The target was a DUF4440 domain-containing protein from Steinernema, possibly one domain of it: MSSTASSSSTSEQTPSQRRTLDQLAHTRRIVEKSHEMIKERSKELVEAINAHASLNEILKFYDADSELLCKNTPPCRGHEALRIYYAATQKAGLRFIERRSFELHTMSPFLAVERGTYVFQGRGRCFEGNYFVLWIKRDDWVIIEECRI

The starting design was a 93-residue minibinder: NNEEEIARREILEEFYENALKFLKWVFENVDDPELVARILKKLFDLLKELAKEAAESGDPVDAIFAKSAANFLKEKLKENGIDIDDFIFKSAS

Here is the predicted structure of the unmutated complex.
Amino acid sequence: MSSTASSSSTSEQTPSQRRTLDQLAHTRRIVEKSHEMIKERSKELVEAINAHASLNEILKFYDADSELLCKNTPPCRGHEALRIYYAATQKAGLRFIERRSFELHTMSPFLAVERGTYVFQGRGRCFEGNYFVLWIKRDDWVIIEECRI
Amino acid sequence: NNEEEIARREILEEFYENALKFLKWVFENVDDPELVARILKKLFDLLKELAKEAAESGDPVDAIFAKSAANFLKEKLKENGIDIDDFIFKSAS
């Protein structure tokens, strides 16, 4: 037997290896907790939108660099554009009569995608279809990208 | 080391599978190619940003992990005929 291997390692993990594995397990716990937090914030956002809450209350759920893409609407980039958009939808009486989230997936510890269906309806207007939301973790989970198709 | 690599790869594969599921949904439900490209660019840029921020946190596992996820996604998109580098270059001009 002509092997140049000279290993004498035991079957136990090193302290460095243990720390790394502990960090990976911690990452899984963070992901699980983030799903609970995002679901609550998504519900709170829909409640604020449907209550026609102050625009500042709604904008708290959006990152300063966020983007909203809606059917038949120019992209709304940033808080100033979103304020104009939501002021207009409130004036038109628009509310989500359906906003059903059926999928939430994490793509990193700080980035998740929510998908679902919606019906956003007011007097004389109805928008409906599928949506996604990209949630990003800053201090809180906030929306960085929303697309209603 | 081997156990570490397996555990890390399992988490990366889970994130990749989630990203792929989302992208498949985008391709199936978004008819506008320019909008699809916009969504892809946003996702890729966000993953790169998060990798940079994780490196600054002083946790090299989080930084490598986020960067590995972005690179893995880029490779898989290219395998499906979507070259993010070409789109990013085009958008910068």
């Amino acid at each position: 037997m002509s092997s140049t291997a000279s290993s004498s390692s035991t079957s136990e993990q090193t302290p460095s290896q243990r720390r790394t594995l502990d960090q990976l397990a911690h990452t899984r716990r963070i992901v699980e907790k983030s799903h609970e937090m995002i679901k609550e914030r998504s519900k709170e956002l829909v409640e604020a939108i449907n209550a026609h809450a102050s625009l500042n209350e709604i904008l708290k759920f959006y990152d300063a660099d966020s983007e909203l893409l809606c059917k038949n609407t120019p992209p709304c980039r940033g808080h100033e554009a979103l304020r104009i958009y939501y002021a207009a939808t409130q004036k038109a009486g628009l509310r989500f009569i359906e906003r059903r989230s059926f999928e939430l997936h994490t793509m990193s510890p700080f980035l998740a995608v929510e998908r679902g269906t919606y019906v956003f309806q007011g007097r004389g207007r109805c928008f409906e279809g599928n949506y996604f939301v990209l949630w990003i973790k800053r201090d809180d989970w906030v929306i960085i990208e929303e697309c209603r198709i | 080391n081997n156990e570490e690599e397996i555990a890390r790869r399992e988490i990366l594969e889970e994130f990749y599978e989630n990203a792929l599921k989302f992208l498949k949904w985008v391709f199936e439900n978004v008819d506008d190619p320019e909008l699809v490209a916009r969504i892809l660019k946003k996702l890729f840029d966000l993953l790169k940003e998060l990798a940079k921020e994780a490196a600054e946190s002083g946790d090299p596992v989080d930084a490598i992990f986020a960067k590995s996820a972005a690179n893995f996604l880029k490779e898989k998109l290219k395998e499906n005929g979507i070259d993010i580098d070409d789109f990013i270059f085009k958008s910068a001009s």

The site centred on the target's strands, where Met107, Leu111, Val113, Phe132 and Leu134 offered a hydrophobic surface. Charged target residues, including Glu67, Glu103, Arg138 and Glu145, bordered it, and a target helix carrying Leu24 and Thr27 ran alongside. The binder made most of its contacts through its first two helices.

All structures and changes in binding were computed, and none was measured. Each design added swaps to the reference, the best binder so far, beginning with the starting design.

## Design 1: positions 15, 25 and 49

This design put histidine in place of Phe15, tyrosine in place of Trp25 and methionine in place of Glu49. Phe15 had packed against the target's Val31 and Thr106 through Pro109, Trp25 against its Arg115, Asn130, Phe132 and Ile149, and Glu49 had formed a salt bridge with its Arg138.

The variant was expected to show weaker binding than the reference and was dropped. His15 hydrogen-bonded to the target's Thr106 but lost Val31 and Pro109, while Tyr25 lost Asn130. Uncharged Met49 gave up the salt bridge, a plausible cost, though no swap was isolated.

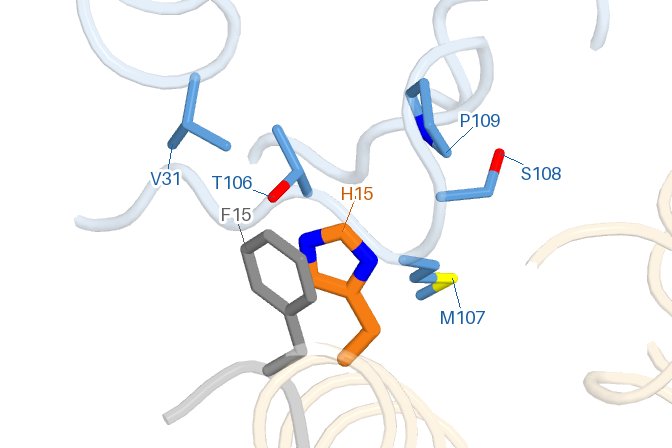
Histidine in place of Phe15, with the old side chain gray, the new one orange, and the target's Val31 and Thr106 through Pro109 blue. Throughout, dashed lines are the polar contacts of just the one model drawn; the text goes by what most predictions agree on, which may be fewer bonds.

## Design 2: position 38

Next came histidine in place of Arg38, on the second helix. The arginine had formed a salt bridge with the target's Glu67 and packed on Leu69, close to the positively charged Arg77.

The model suggested that this variant should bind more tightly, and it became the reference. His38 packed against Glu67 and hydrogen-bonded to it. Being shorter and mostly neutral, histidine probably kept a useful polar contact while escaping repulsion from Arg77.

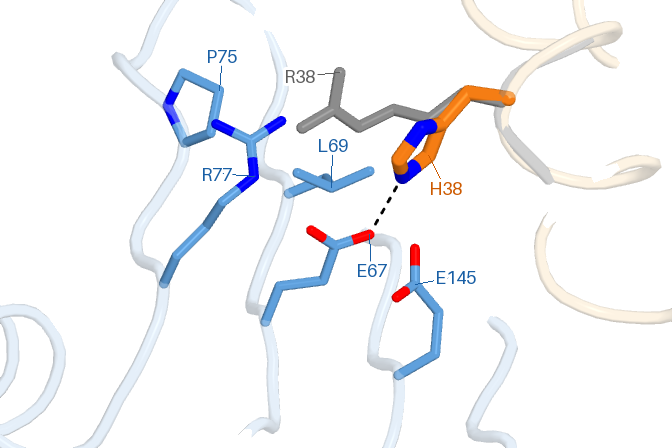
Histidine in place of Arg38, near the target's Glu67, Leu69 and Arg77.

## Design 3: position 1

Threonine went in place of Asn1, which had only grazed the target's Gln17.

The predicted outcome against the reference was a wash, so Asn1 stayed. Thr1 packed on Gln17, but chain ends are often mobile, and a contact there may be worth little.

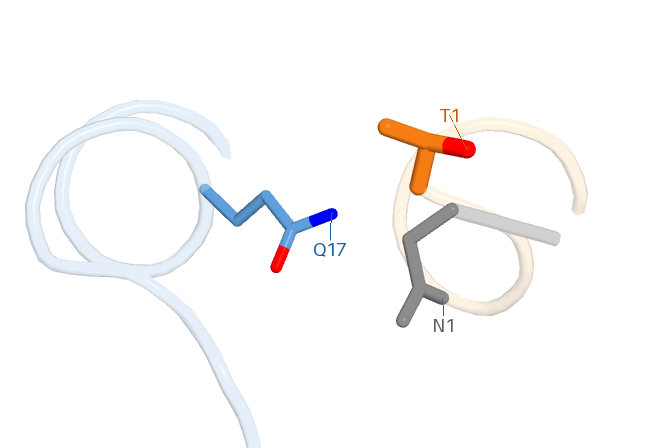
Threonine in place of Asn1, beside the target's Gln17.

## Design 4: position 42

This design had arginine in place of Lys42, which had rested against the target's Glu67 and Glu145.

Its computed affinity came out even with the reference, which was retained. Arg42 formed salt bridges with both glutamates and hydrogen bonds to the target's backbone at Asp65 and Ile144. The cost of stripping water from these groups may have cancelled the benefit.

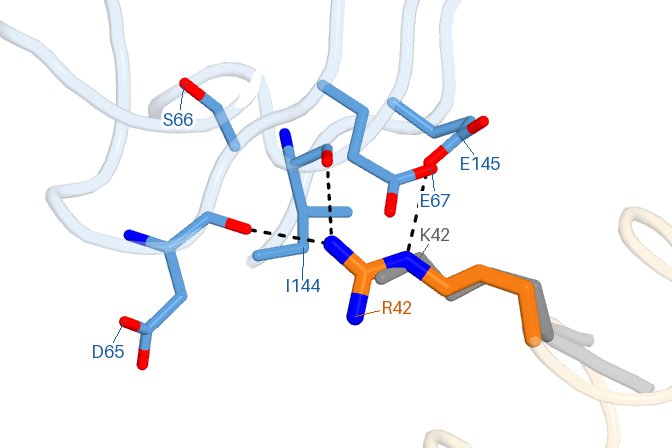
Arginine in place of Lys42, among the target's Asp65, Glu67, Ile144 and Glu145.

## Design 5: positions 15, 62 and 91

The swaps were histidine in place of Phe15, asparagine in place of Asp62 and aspartate in place of Ser91. Phe15 had lain against the target's Val31 and Thr106 through Pro109, and Asp62 against its Phe110. Ser91 had made no lasting contact.

The combination was predicted to strengthen binding greatly, and all three swaps entered the reference. His15 hydrogen-bonded to the target's Thr106, this time keeping Pro109. Asn62 hydrogen-bonded to its Thr27 and packed there and on Pro109 and Phe110, while Asp91 stayed clear. A neutral amide may suit those nonpolar rings better than a carboxylate, but the credit could not be divided, and His15 had also been part of the unsuccessful design 1.

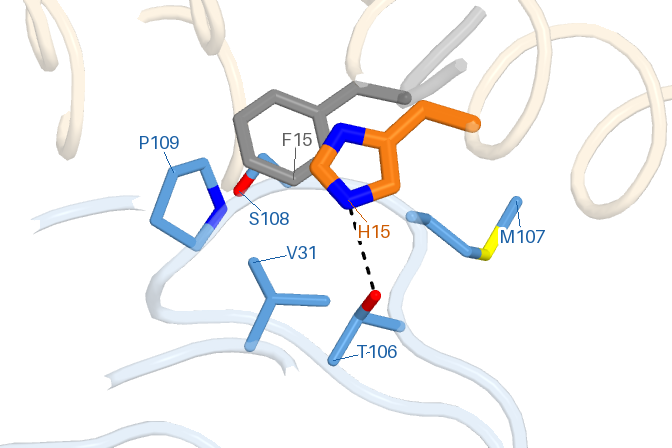
Histidine in place of Phe15, near the target's Val31 and Thr106 through Pro109.

## Design 6: positions 8, 42 and 90

This design put leucine in place of Arg8, arginine in place of Lys42 and aspartate in place of Lys90. Arg8 had skimmed the target's Thr20 and Leu24, Lys42 now only brushed the area around its Glu67 and Glu145, and Lys90 had no regular partner.

Modelled binding got worse, and the swaps were discarded. Arg42 made its two backbone hydrogen bonds and bridged to the target's Glu145, Leu8 grazed Leu24, and Asp90 made no steady contact. These contacts did not explain the loss, though Arg42 had been harmless in design 4.

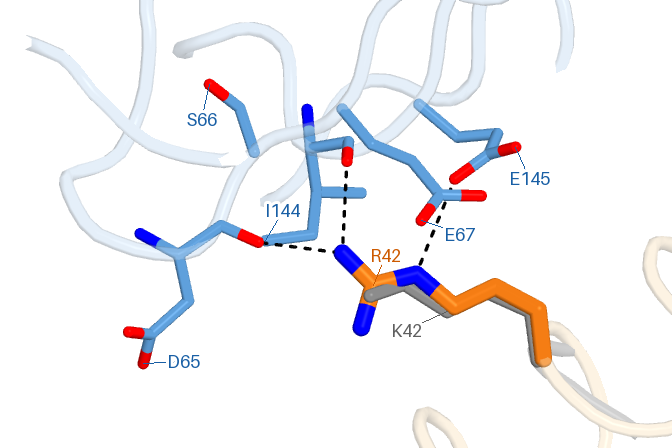
Arginine in place of Lys42, with the target's Asp65, Glu67, Ile144 and Glu145.

## Design 7: position 25

Tyrosine in place of Trp25 was tried alone. The tryptophan had packed on the target's Arg115, Phe132 and Ile149.

Binding was expected to be on par with the reference, so Trp25 remained. Tyr25 kept all three partners, suggesting that either aromatic side chain could cover this patch. That also made Tyr25 a less likely cause of the loss in design 1.

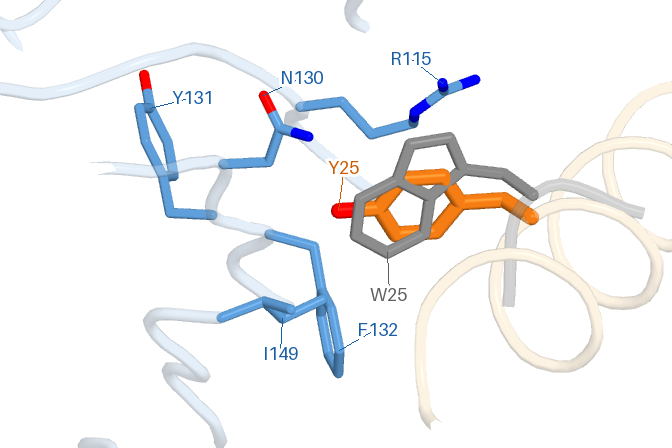
Tyrosine in place of Trp25, against the target's Arg115, Phe132 and Ile149.

## Design 8: positions 4, 25 and 42

Proline in place of Glu4 joined tyrosine in place of Trp25 and arginine in place of Lys42. Glu4 had packed on the target's Thr20, Leu21 and Leu24, while Trp25 covered its Phe132 patch and Lys42 lay loosely by its glutamates.

By prediction, this variant should have bound as well as the reference, and it was not adopted. Pro4 touched the target's Gln17, Thr20 and Leu21, and was probably tolerated because proline fits near the start of a helix. Tyr25 kept its position's contacts and Arg42 bridged to Glu145, while the binder's Lys21 lost its salt bridge to the target's Glu103.

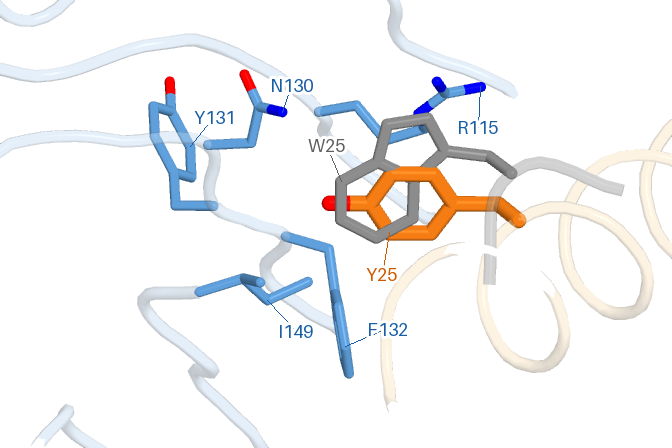
Tyrosine in place of Trp25, near the target's Arg115, Asn130, Phe132 and Ile149.

## Design 9: position 8

Lysine went in place of Arg8, which had made glancing contact with the target's Thr20 and Leu24.

The computed result was neither gain nor loss, leaving the reference unchanged. Lys8 just reached Leu24. Exchanging two long, positive side chains at the fringe presumably altered little.

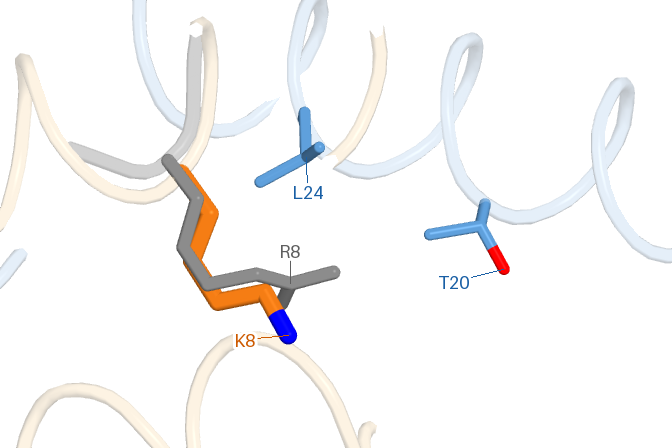
Lysine in place of Arg8, near the target's Thr20 and Leu24.

## Design 10: position 18

This design had aspartate in place of Asn18, which had packed on the target's His105 and hydrogen-bonded to the backbone of Thr106.

Its predicted affinity came out far behind the reference, and Asn18 was kept. Asp18 still touched His105, with a backbone hydrogen bond, but the bond to Thr106 vanished, as did the one from the binder's His15. Asparagine's side chain can donate a hydrogen bond, whereas charged aspartate can only accept, which probably mattered along this strand.

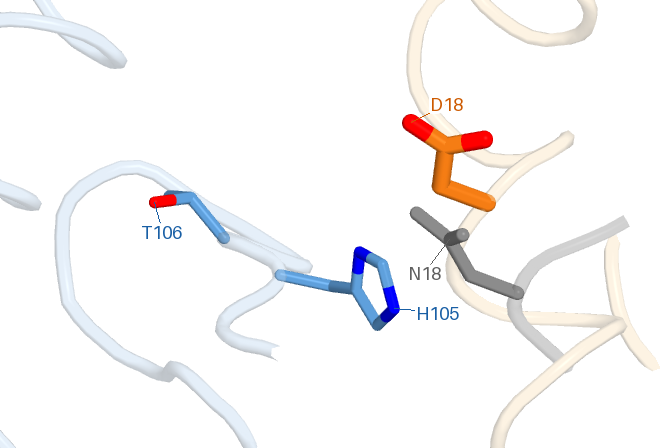
Aspartate in place of Asn18, beside the target's His105 and Thr106.

## Design 11: positions 4, 7 and 25

The swaps were proline in place of Glu4, glutamine in place of Ala7 and tyrosine in place of Trp25. Glu4 had rested on the target's helix, Ala7 had grazed its Leu24 and Arg28, and Trp25 had covered its Arg115, Phe132 and Ile149.

The set was predicted to leave binding unchanged and was passed over. Pro4 and Tyr25 sat as in design 8, and Gln7 packed on the target's Leu21. This end of the first helix seemed to accept varied side chains.

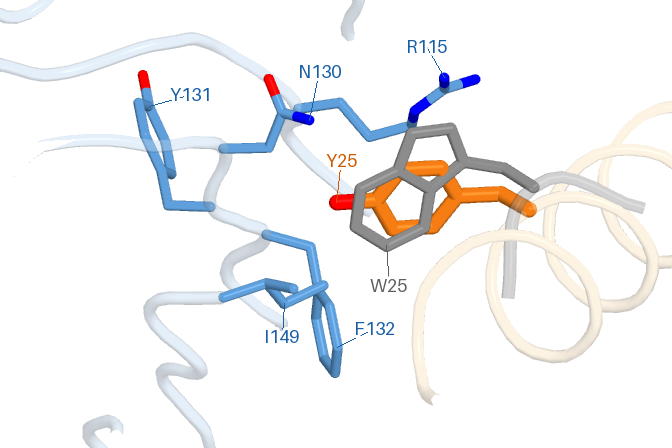
Tyrosine in place of Trp25, with the target's Arg115, Phe132 and Ile149.

## Design 12: position 47

Phenylalanine went in place of Leu47, which had packed on the target's Leu111.

Here, modelled binding worsened, so the leucine stayed. Phe47 reached the target's Met107 as well as Leu111, but the binder's Val61 lost contact with the target helix, and Asn62 lost its hydrogen bond to the target's Thr27. The bulkier ring may have displaced the binder's third helix.

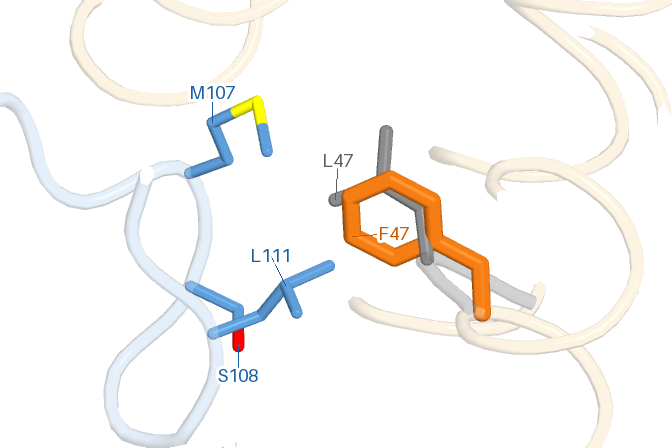
Phenylalanine in place of Leu47, by the target's Met107, Ser108 and Leu111.

## Design 13: position 21

This design put glutamate in place of Lys21, the salt-bridge partner of the target's Glu103.

The variant was expected to show much weaker binding than the reference and was rejected. Glu21 lost Glu103 and only brushed the target's Arg115. Since the bridge had also lapsed in design 8 without a net penalty, repulsion between the two glutamates was probably part of the cost.

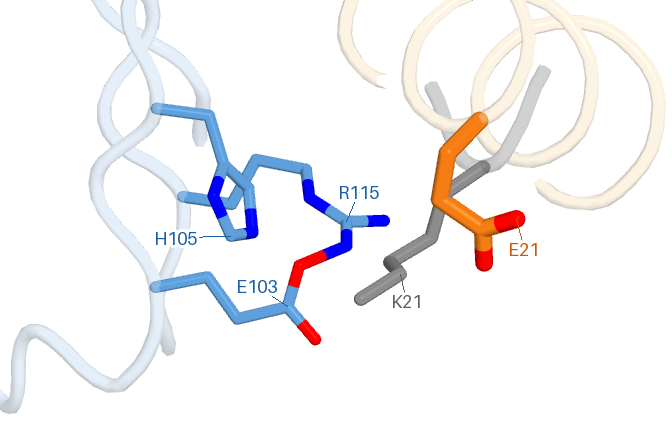
Glutamate in place of Lys21, near the target's Glu103, His105 and Arg115.

## Design 14: positions 8, 21 and 22

Tyrosine in place of Arg8 came with arginine in place of Lys21 and tyrosine in place of Phe22. Arg8 had skimmed the target's helix, Lys21 had paired with its Glu103, and Phe22 had nestled among its Met107, Val113, Phe132 and Leu134.

The model indicated that this variant should bind far less tightly, and the reference stood. Tyr8 packed on the target's Leu24, Arg21 kept the salt bridge, and Tyr22 kept its position's partners. Burying a hydroxyl among hydrophobic residues was a plausible cause, although Tyr22 was never tested alone.

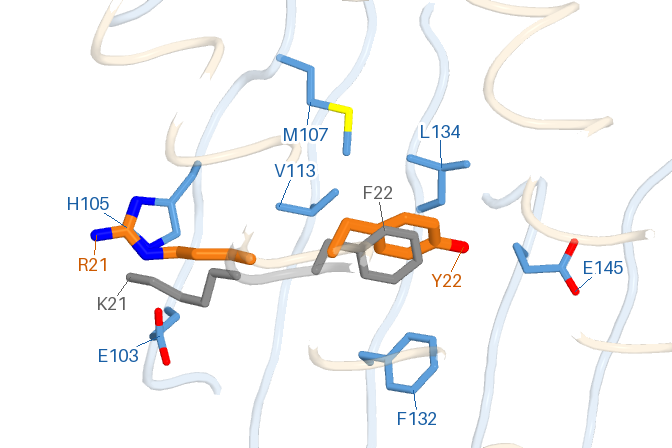
Tyrosine in place of Phe22 and arginine in place of Lys21, with the old binder laid onto the new pose, near the target's Glu103, Met107, Val113, Phe132 and Leu134.

## Design 15: positions 7, 46 and 69

This design had glutamate in place of Ala7, isoleucine in place of Leu46 and valine in place of Ala69. Leu46 had packed on the target's Leu111 and Ile144, while Ala7 had grazed its Leu24 and Arg28, and Ala69 its Met107.

The predicted outcome was a draw, and none of the swaps was kept. Glu7 packed on the target's Leu24 and bridged to Arg28, Ile46 retained both partners, and Val69 stayed marginal. A salt bridge at the rim may add little, since water competes for both charges.

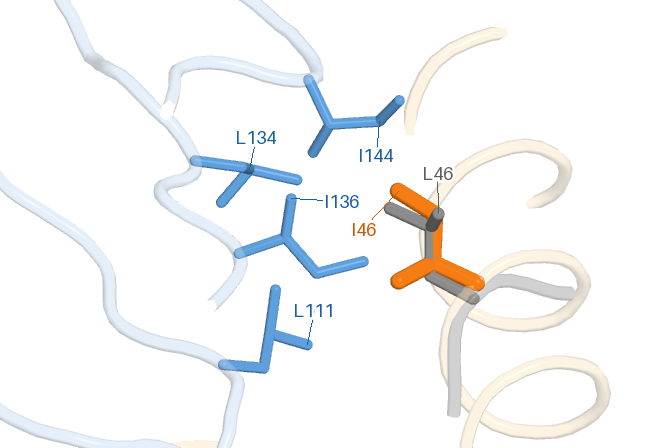
Isoleucine in place of Leu46, by the target's Leu111, Leu134, Ile136 and Ile144.

## Design 16: positions 11, 25 and 46

Leucine went in place of Ile11, tyrosine in place of Trp25 and isoleucine in place of Leu46. Ile11 had packed on the target's Thr27 and Arg28, Trp25 on its Phe132 patch, and Leu46 on its Leu111 and Ile144.

Computed affinity fell far behind the reference, which was retained. Tyr25 and Ile46 preserved their positions' contacts, but Leu11 lost the target's Thr27. The first two had appeared in neutral designs, so suspicion fell on leucine's different branching at position 11, though the combination could also have mattered.

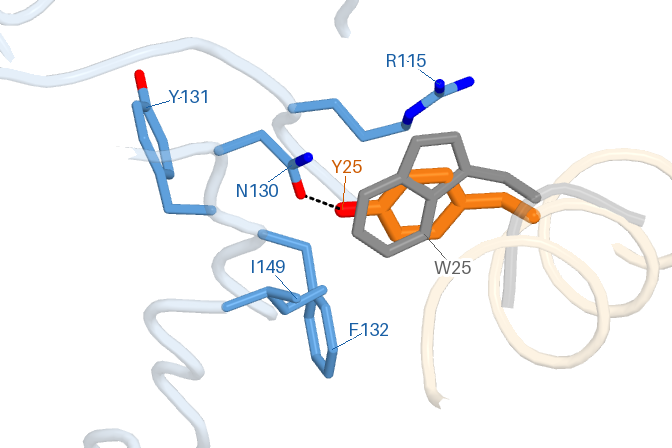
Tyrosine in place of Trp25, beside the target's Arg115, Phe132 and Ile149.

## Design 17: positions 3, 11 and 47

The swaps were aspartate in place of Glu3, valine in place of Ile11 and isoleucine in place of Leu47. Glu3 had brushed the target's Leu21, Ile11 had packed on its Thr27 and Arg28, and Leu47 on its Leu111.

Together they were predicted to weaken binding sharply and were dropped. Asp3 grazed the target's Gln17 and Ile47 kept Leu111, but the smaller Val11 only skimmed Leu24 and Thr27. The binder's His15 also lost its hydrogen bond to the target's Thr106. As in design 16, poorer packing at position 11 was a likely but unisolated cause.

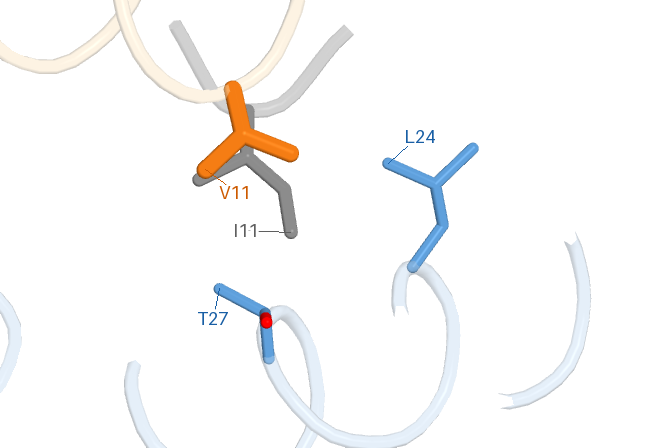
Valine in place of Ile11, with the old binder laid onto the new pose, near the target's Leu24 and Thr27.

## What the predictions favored

The best binder was design 5, which differed from the start at His15, His38, Asn62 and Asp91. It had a confidently modelled interface and was predicted to bind far more strongly than the starting design.

Its sequence was: NNEEEIARREILEEHYENALKFLKWVFENVDDPELVAHILKKLFDLLKELAKEAAESGDPVNAIFAKSAANFLKEKLKENGIDIDDFIFKDAS

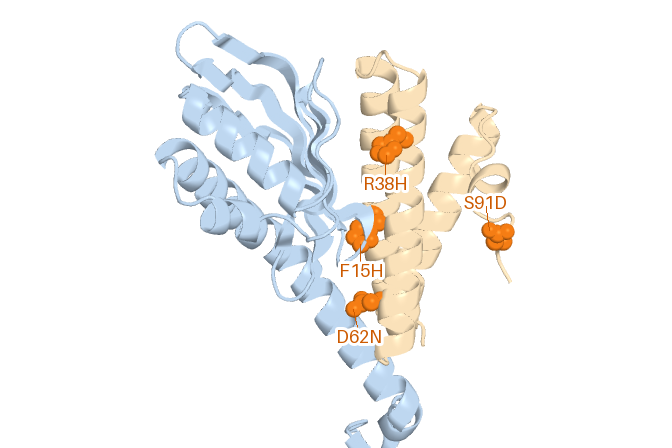
The final complex, with the target pale blue, the binder pale orange and the side chains that differ from the start as orange spheres.

The predictions favored a closely fitted hydrophobic core, with the binder's Phe22 on the target's strands, Leu47 on its Leu111 and Ile11 against its helix. Binder position 25 accepted tryptophan or tyrosine, and position 46 appeared to accept leucine or isoleucine.

Around that core, they favored asparagine at binder position 18 for the target's Thr106 backbone, lysine at 21 opposite its Glu103, and histidine over arginine at 38, near its Glu67 and Arg77. His15 and Asn62 supplied hydrogen bonds to the target's Thr106 and Thr27, though they were favored only as part of a set. The binder's Glu49 and Glu53 paired with the target's Arg138.

The predictions argued most clearly against negative charge at binder positions 18 and 21 and against phenylalanine at 47. Less certainly, they disfavored tyrosine at 22, leucine or valine at 11, and removing the charge at 49. Extra contacts from positions 1, 7 and 42 brought no predicted gain.